The target was a carrier domain-containing protein from Actinomycetes.

Target sequence: MTMNGSQQVGTDVTATMIAALAQLLNRDAATIDANSRLFEDLGIDSTGVLELLMQLEAELDVEFDAETLEPNDFETVGALAAYVAKEAAA

Starting minibinder sequence: SSVVKKEFRKLIKLMALARRGNLSAEERFKIIVEMVKSKKELVKHIKKGEYKDLYIEVKEVKEGNKTFYDIEIVDFNPPDGPPQTLRFRVLKKQ

This is the structural model for those sequences.
Amino acid sequence: MTMNGSQQVGTDVTATMIAALAQLLNRDAATIDANSRLFEDLGIDSTGVLELLMQLEAELDVEFDAETLEPNDFETVGALAAYVAKEAAA
Amino acid sequence: SSVVKKEFRKLIKLMALARRGNLSAEERFKIIVEMVKSKKELVKHIKKGEYKDLYIEVKEVKEGNKTFYDIEIVDFNPPDGPPQTLRFRVLKKQ
């Protein structure tokens, strides 16, 4: 069994993101998972993505670098969570 | 106008563009990147000091075991249109 703080960083980011998305979109967190597509499935717009990122910066004490963002980072909840976890670990 | 006021107005304009329908995936990505850059510059200048030509309020808010700064920015006199407001939260560092 290998549950530890490193695993928690990745898991905490996804859980934090789902909670933030549920709040921003006024929907049940149970309807959101890592495979949910941000735009196509959840219907978030670009302003909502900015709000999400601002909230995550605050909650995780991380500063995102716009130069490291890639289009694929915004495809799914899981993809964006992986980007955020990488920035938080740096 | 201060650097903070110019950056705030830039961010508001980008957010208005972001709300337009019919954006391609490429346009959407570019706007998001520009908004992230603009927000970063805005926060950077707010941390250095604010200028009187914008209303900026910072409140400490405790939720659970965390303390946040809730920041409200209001431009009461934009060049066109009604007053513009942006609210966001920053975690207070130890």

All structures and binding outcomes described here were computed predictions, not measurements.

Step 1. In the I32A variant, the predicted bond with the target was weaker than in the starting design, which remained the baseline. In the binder's second helix, I32 had rested against target S46, V49 and F74, whereas alanine reached only F74. Binder R28 and I31 gained contacts, but these apparently did not make up for the reduced hydrophobic packing.

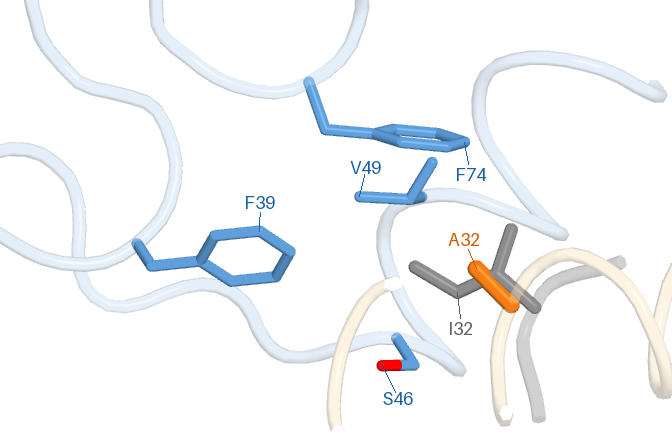
I32A near target S46, V49 and F74, with the old side chain gray, the new one orange and target residues blue. In every panel, a dashed line is a polar contact in that particular model; the description keeps to bonds found in a majority of the models.

Step 2. Relative to the baseline, A18F/R28N/F29R/K37Q was predicted to strongly disfavor complex formation. Binder R29 formed a salt bridge with target E40 but lacked the phenylalanine's contacts with target L69 and E70. Binder position 37 lost its salt bridge to target E67, while F18 settled against target D45 and S46 and N28 stayed on target F39. No single substitution could be blamed.

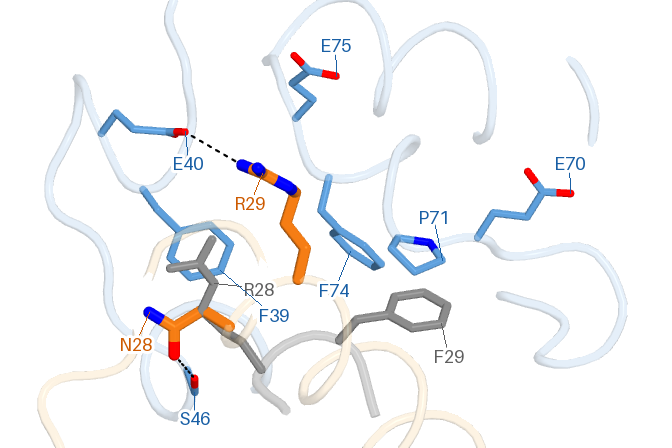
F29R and R28N near target F39, E40, P71 and F74.

Step 3. With M35G, binding to the target was expected to be much poorer. Binder M35 had lain against target S46 and L50, and the variant could not be placed reliably. Glycine removes that nonpolar packing and also tends to destabilize helices, so either effect may have contributed.

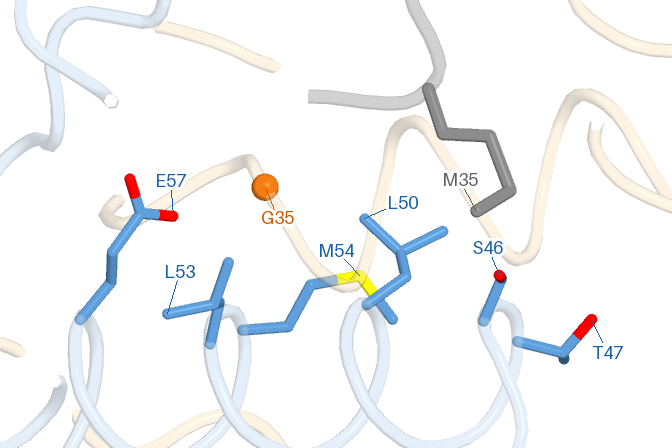
M35G overlaid on the earlier pose, near target S46, T47 and L50.

Step 4. R28L left the binder's modelled hold on the target far looser than the baseline's. Binder R28, in the second helix, had leaned on target F39, but with leucine no dependable binding mode emerged. A purely hydrophobic side chain seemed a poor fit here, despite the aromatic neighbor.

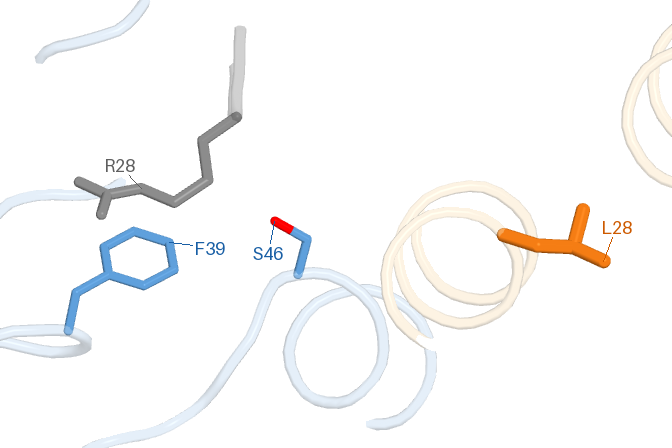
R28L overlaid on the earlier pose, near target F39 and S46.

Step 5. Following K40R, the binder was predicted to bind about as strongly as before, and the baseline was kept. Binder K40 had packed against target E63, and arginine turned this into a salt bridge. The charge pair may have gained little over interacting with water.

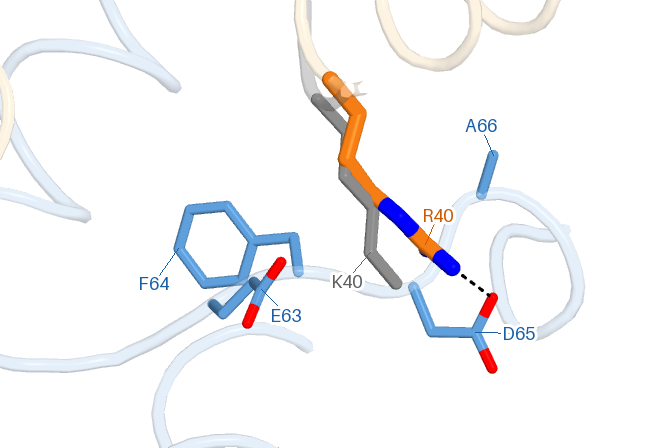
K40R near target E63, F64, D65 and A66.

Step 6. In the I32V/M35A/K66I/K93Q variant, computed binding was far weaker than in the baseline, and the complex was uncertain. Binder K66 and K93 had only grazed target E59 and D61, respectively, whereas I32 and M35 together had covered target S46, V49, L50 and F74. Shortening both hydrophobic side chains was a plausible, though unisolated, cause.

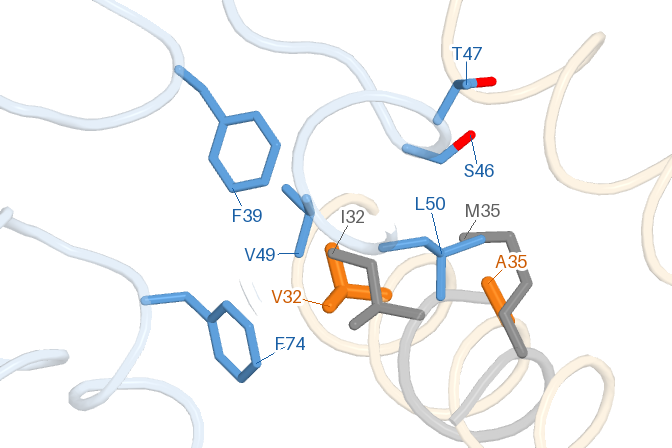
I32V and M35A near target S46, V49, L50 and F74.

Step 7. Relative to the baseline, S2L/V3S/R28L/F29A seemed in the predictions to greatly disfavor complex formation. Binder S2 and V3 had made no lasting target contact, while R28 had touched target F39 and F29 had covered target L69, E70, P71 and F74. The variant had no trustworthy placement. Since R28L alone had done the same, this said little about F29A.

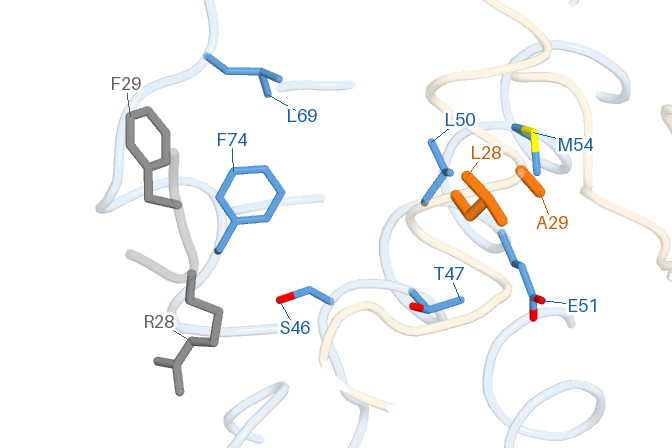
F29A and R28L overlaid on the earlier pose, with target S46, L50, L69 and F74.

Step 8. With K6I/A18S/I32A/K93R, binding was expected to be better, and the variant became the baseline. In the binder's first helix, S18 hydrogen-bonded to the backbone of target S46 and T47, which alanine had only brushed. In a binder loop, R93 replaced a glancing contact with salt bridges to target D61 and E63 and hydrogen bonds to the backbone of target D61 and V62. Binder A32 touched target S46 and F74, and I6 made no steady contact. Because I32A alone had been unfavorable, the new polar contacts were the likelier source of the gain.

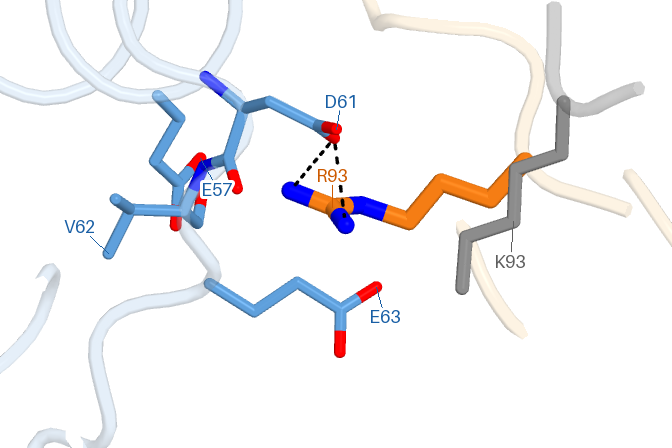
K93R near target D61, V62 and E63, with the old binder overlaid on the new pose.

Step 9. R28Q left the predicted hold on the target tighter, and it was carried into the baseline. Glutamine kept the arginine's packing on target F39 and the hydrogen bond from its own backbone to target S46. It added contact with target D45 and hydrogen bonds to both the side chain and backbone of target S46. An amide can both donate and accept hydrogen bonds, which may explain why it suited this site better than arginine or leucine.

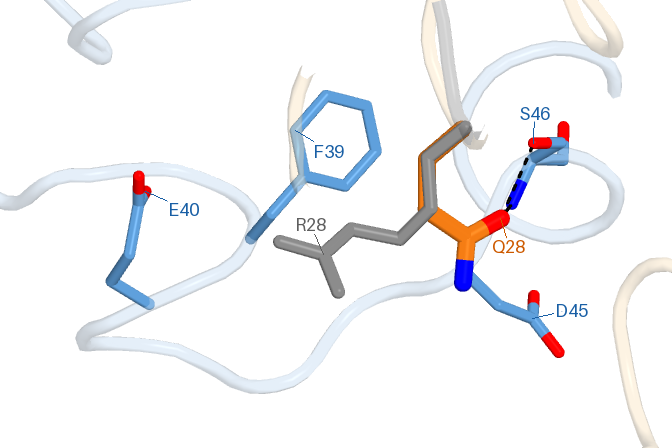
R28Q near target F39, E40, D45 and S46.

Step 10. Following L11A/F29W, the binder was predicted to bind much more weakly. Binder W29 kept target P71 and F74 but traded target L69 and E70 for L38, F39, D45 and V49. In the binder's first helix, position 11 lost its faint touch on target L50, M15 left target T47, and S18 lost both hydrogen bonds to the target backbone. Either substitution could have shifted that helix.

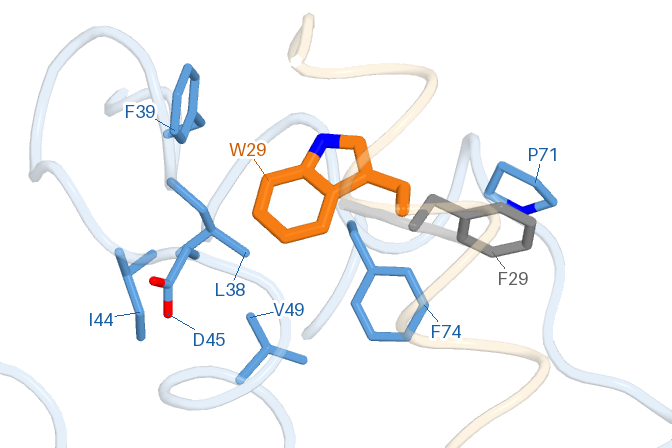
F29W near target L38, F39, V49, P71 and F74.

Step 11. In the I31W/A32G/V33N/M35L variant, the modelled bond with the target was far weaker, with no convincing arrangement of the complex. Binder I31, A32 and M35 had all met target S46, with A32 also reaching target F74 and M35 reaching target T47 and L50. Binder V33 had skimmed target A66 and L69. Adding bulk, flexibility and polarity together probably spoiled this face of the helix.

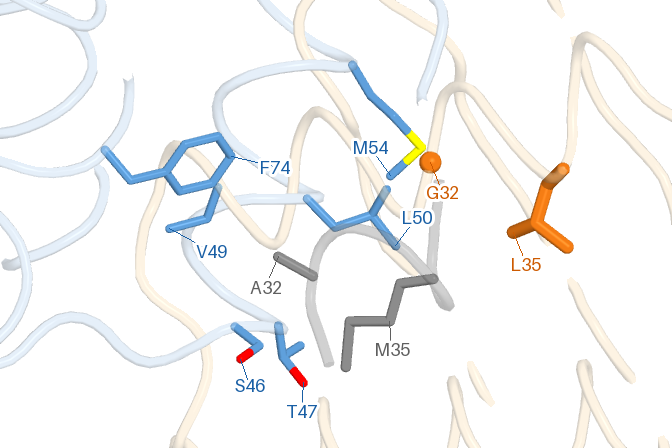
M35L and A32G overlaid on the earlier pose, near target S46, L50 and F74.

Step 12. Against the baseline, R19H/F29L was predicted to strongly disfavor complex formation. Binder H19 gained a hydrogen bond to target D45, which arginine had scarcely reached. Binder L29 kept target P71 and F74 but lost L69 and E70. Reduced packing or the loss of a positive charge near an acidic surface may have mattered, but the contacts did not explain so large a drop.

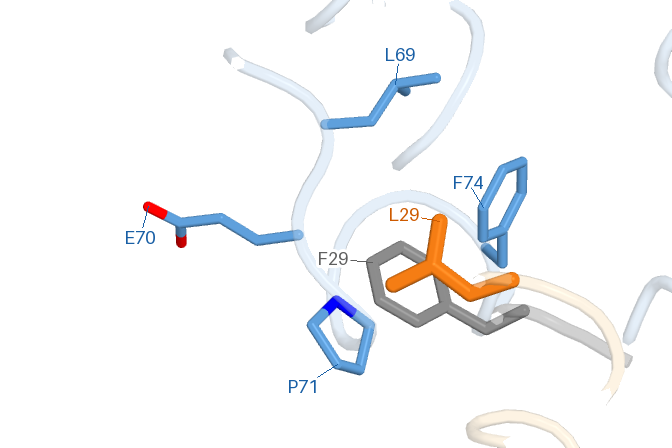
F29L near target L69, E70, P71 and F74.

Step 13. With A25P/Q28R/F29K/M35T, binding was expected to be far poorer, and the binder's position was unresolved. The variant gave up the glutamine that had bonded to target S46 and put proline into the helix beside target F39. It also placed a charge where binder F29 had met target P71 and F74, and shortened the side chain that had reached target L50. Any of these could have hurt.

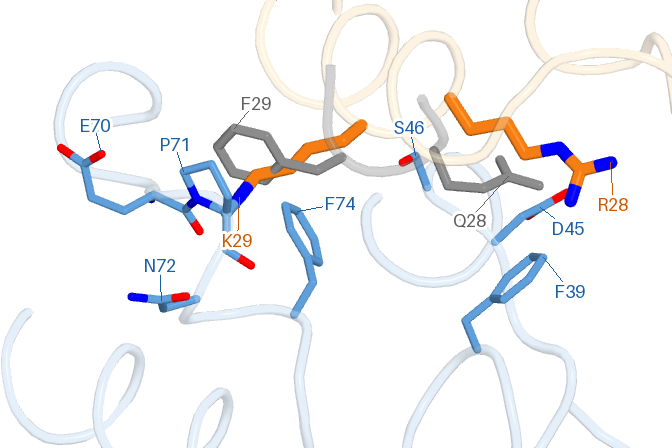
F29K and Q28R near target F39, S46, P71 and F74.

Step 14. R19H/F29L/I31L/A32R left the computed hold far looser than the baseline's, and the binder sat differently on the target. Binder R32 met target F39 instead of S46 and F74, L29 touched target F39, P71 and F74, and H19 and L31 made no steady contact. A long, charged residue may not have fitted at binder position 32, although R19H/F29L had already been very unfavorable without it.

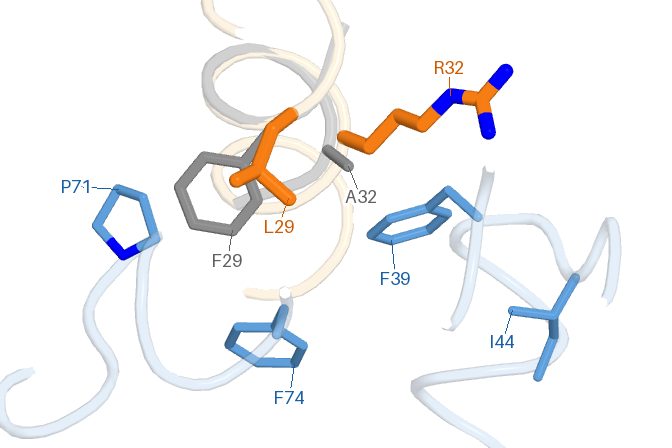
F29L and A32R near target F39, I44, P71 and F74, with the old binder overlaid on the new pose.

Step 15. Following A32Y, the binder was predicted to bind more weakly. Tyrosine reached target V49, L50, L53, L69 and F74, a broader hydrophobic patch than alanine had touched. However, binder K37 lost target A66, K39 lost its salt bridge to target E57, and L91 lost target D61. The ring may have filled this patch at the cost of the fit elsewhere.

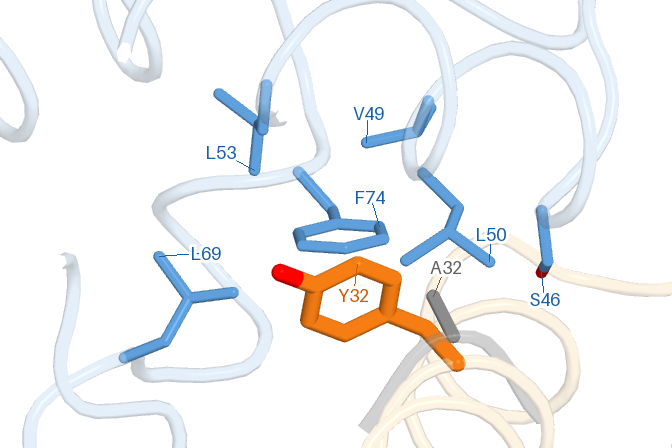
A32Y near target V49, L50, L53, L69 and F74.

Step 16. In the K48E variant, predicted binding was far weaker than in the baseline. Neither residue at this position in the binder's second helix made steady contact with the target, so the contacts offered no explanation. Charge reversal might have acted at a distance on the acidic target, or on the binder's own fold.

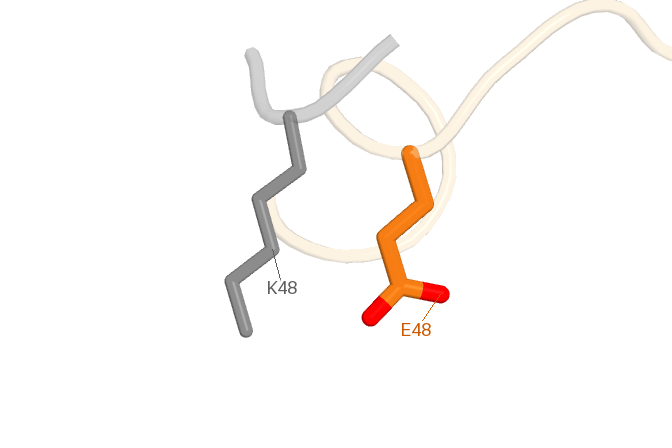
K48E with the old binder overlaid on the new pose and no target residue close enough to draw.

Step 17. Relative to the baseline, F29A/K47L was predicted to favor complex formation, and both substitutions were carried forward. Binder A29 kept target P71 and F74 while releasing L69 and E70. Its neighbors gained contacts: binder A25 with target E40, K30 with target P71, and V33 with target L69. The smaller side chain may have let the helix settle closer. Binder position 47 had no steady contact before or after, but an indirect contribution could not be excluded.

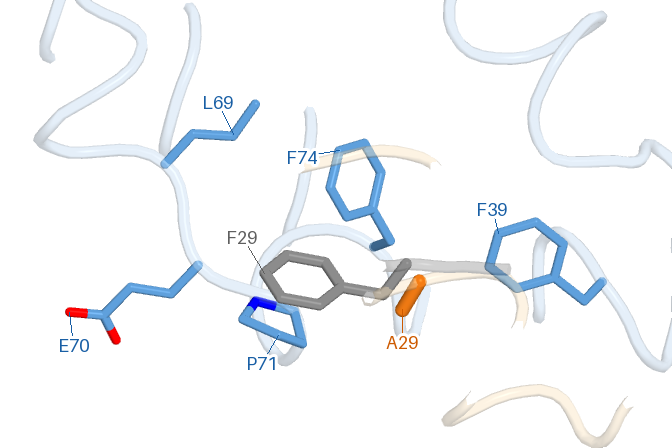
F29A near target F39, L69, E70, P71 and F74.

Step 18. With E41K, binding was expected to be comparable, and the baseline was unchanged. Neither side chain at this second-helix position of the binder engaged the target steadily. Binder S18 gained a hydrogen bond to target D45, but neither that nor the added positive charge brought a clear benefit.

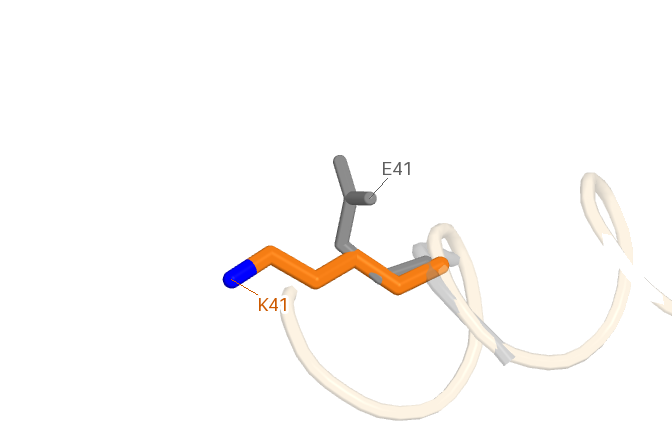
E41K, with no target residue close enough to draw.

The best design came from step 17 and carried K6I/A18S/R28Q/F29A/I32A/K47L/K93R. It was predicted to bind far better than the starting design, through a confidently modelled interface.

Final sequence: SSVVKIEFRKLIKLMALSRRGNLSAEEQAKIAVEMVKSKKELVKHILKGEYKDLYIEVKEVKEGNKTFYDIEIVDFNPPDGPPQTLRFRVLKRQ

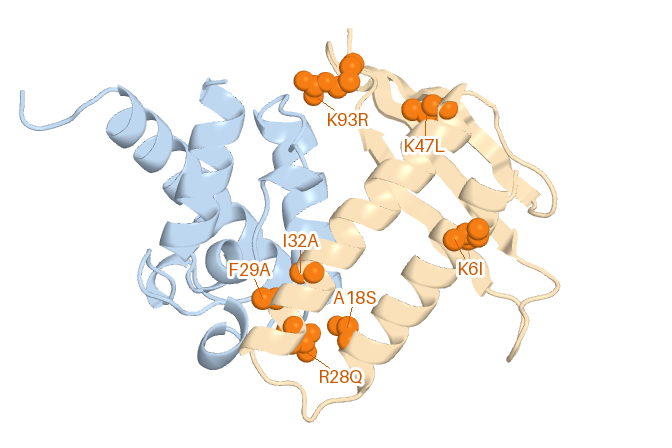
The final complex, with the target pale blue, the binder pale orange and side chains that differ from the start as orange spheres.

Overall, the predictions favored an interface carried by the binder's second helix, with nonpolar side chains facing the target's hydrophobic patch. Binder M35 covered target S46, T47 and L50, while binder A29, A32, V33 and V36 together covered target A66, L69, P71 and F74. Alanine served at binder positions 29 and 32, but only appeared in improved designs alongside other substitutions, and at 32 it was worse than isoleucine when tested alone.

Around that patch, the predictions favored hydrogen-bonding side chains. The clearest case was glutamine at binder position 28, facing target S46. Serine at binder 18, against the target S46 backbone, and arginine at binder 93, paired with target D61, were supported only as part of a group. Either lysine or arginine at binder 40 suited target E63.

The predictions disfavored glycine at binder position 35, leucine at 28, tyrosine at 32 and glutamate at 48, as well as every combination that placed a charged residue, leucine or tryptophan at 29. Extra contacts from a bulky side chain did not improve predicted binding when contacts elsewhere along the interface were lost.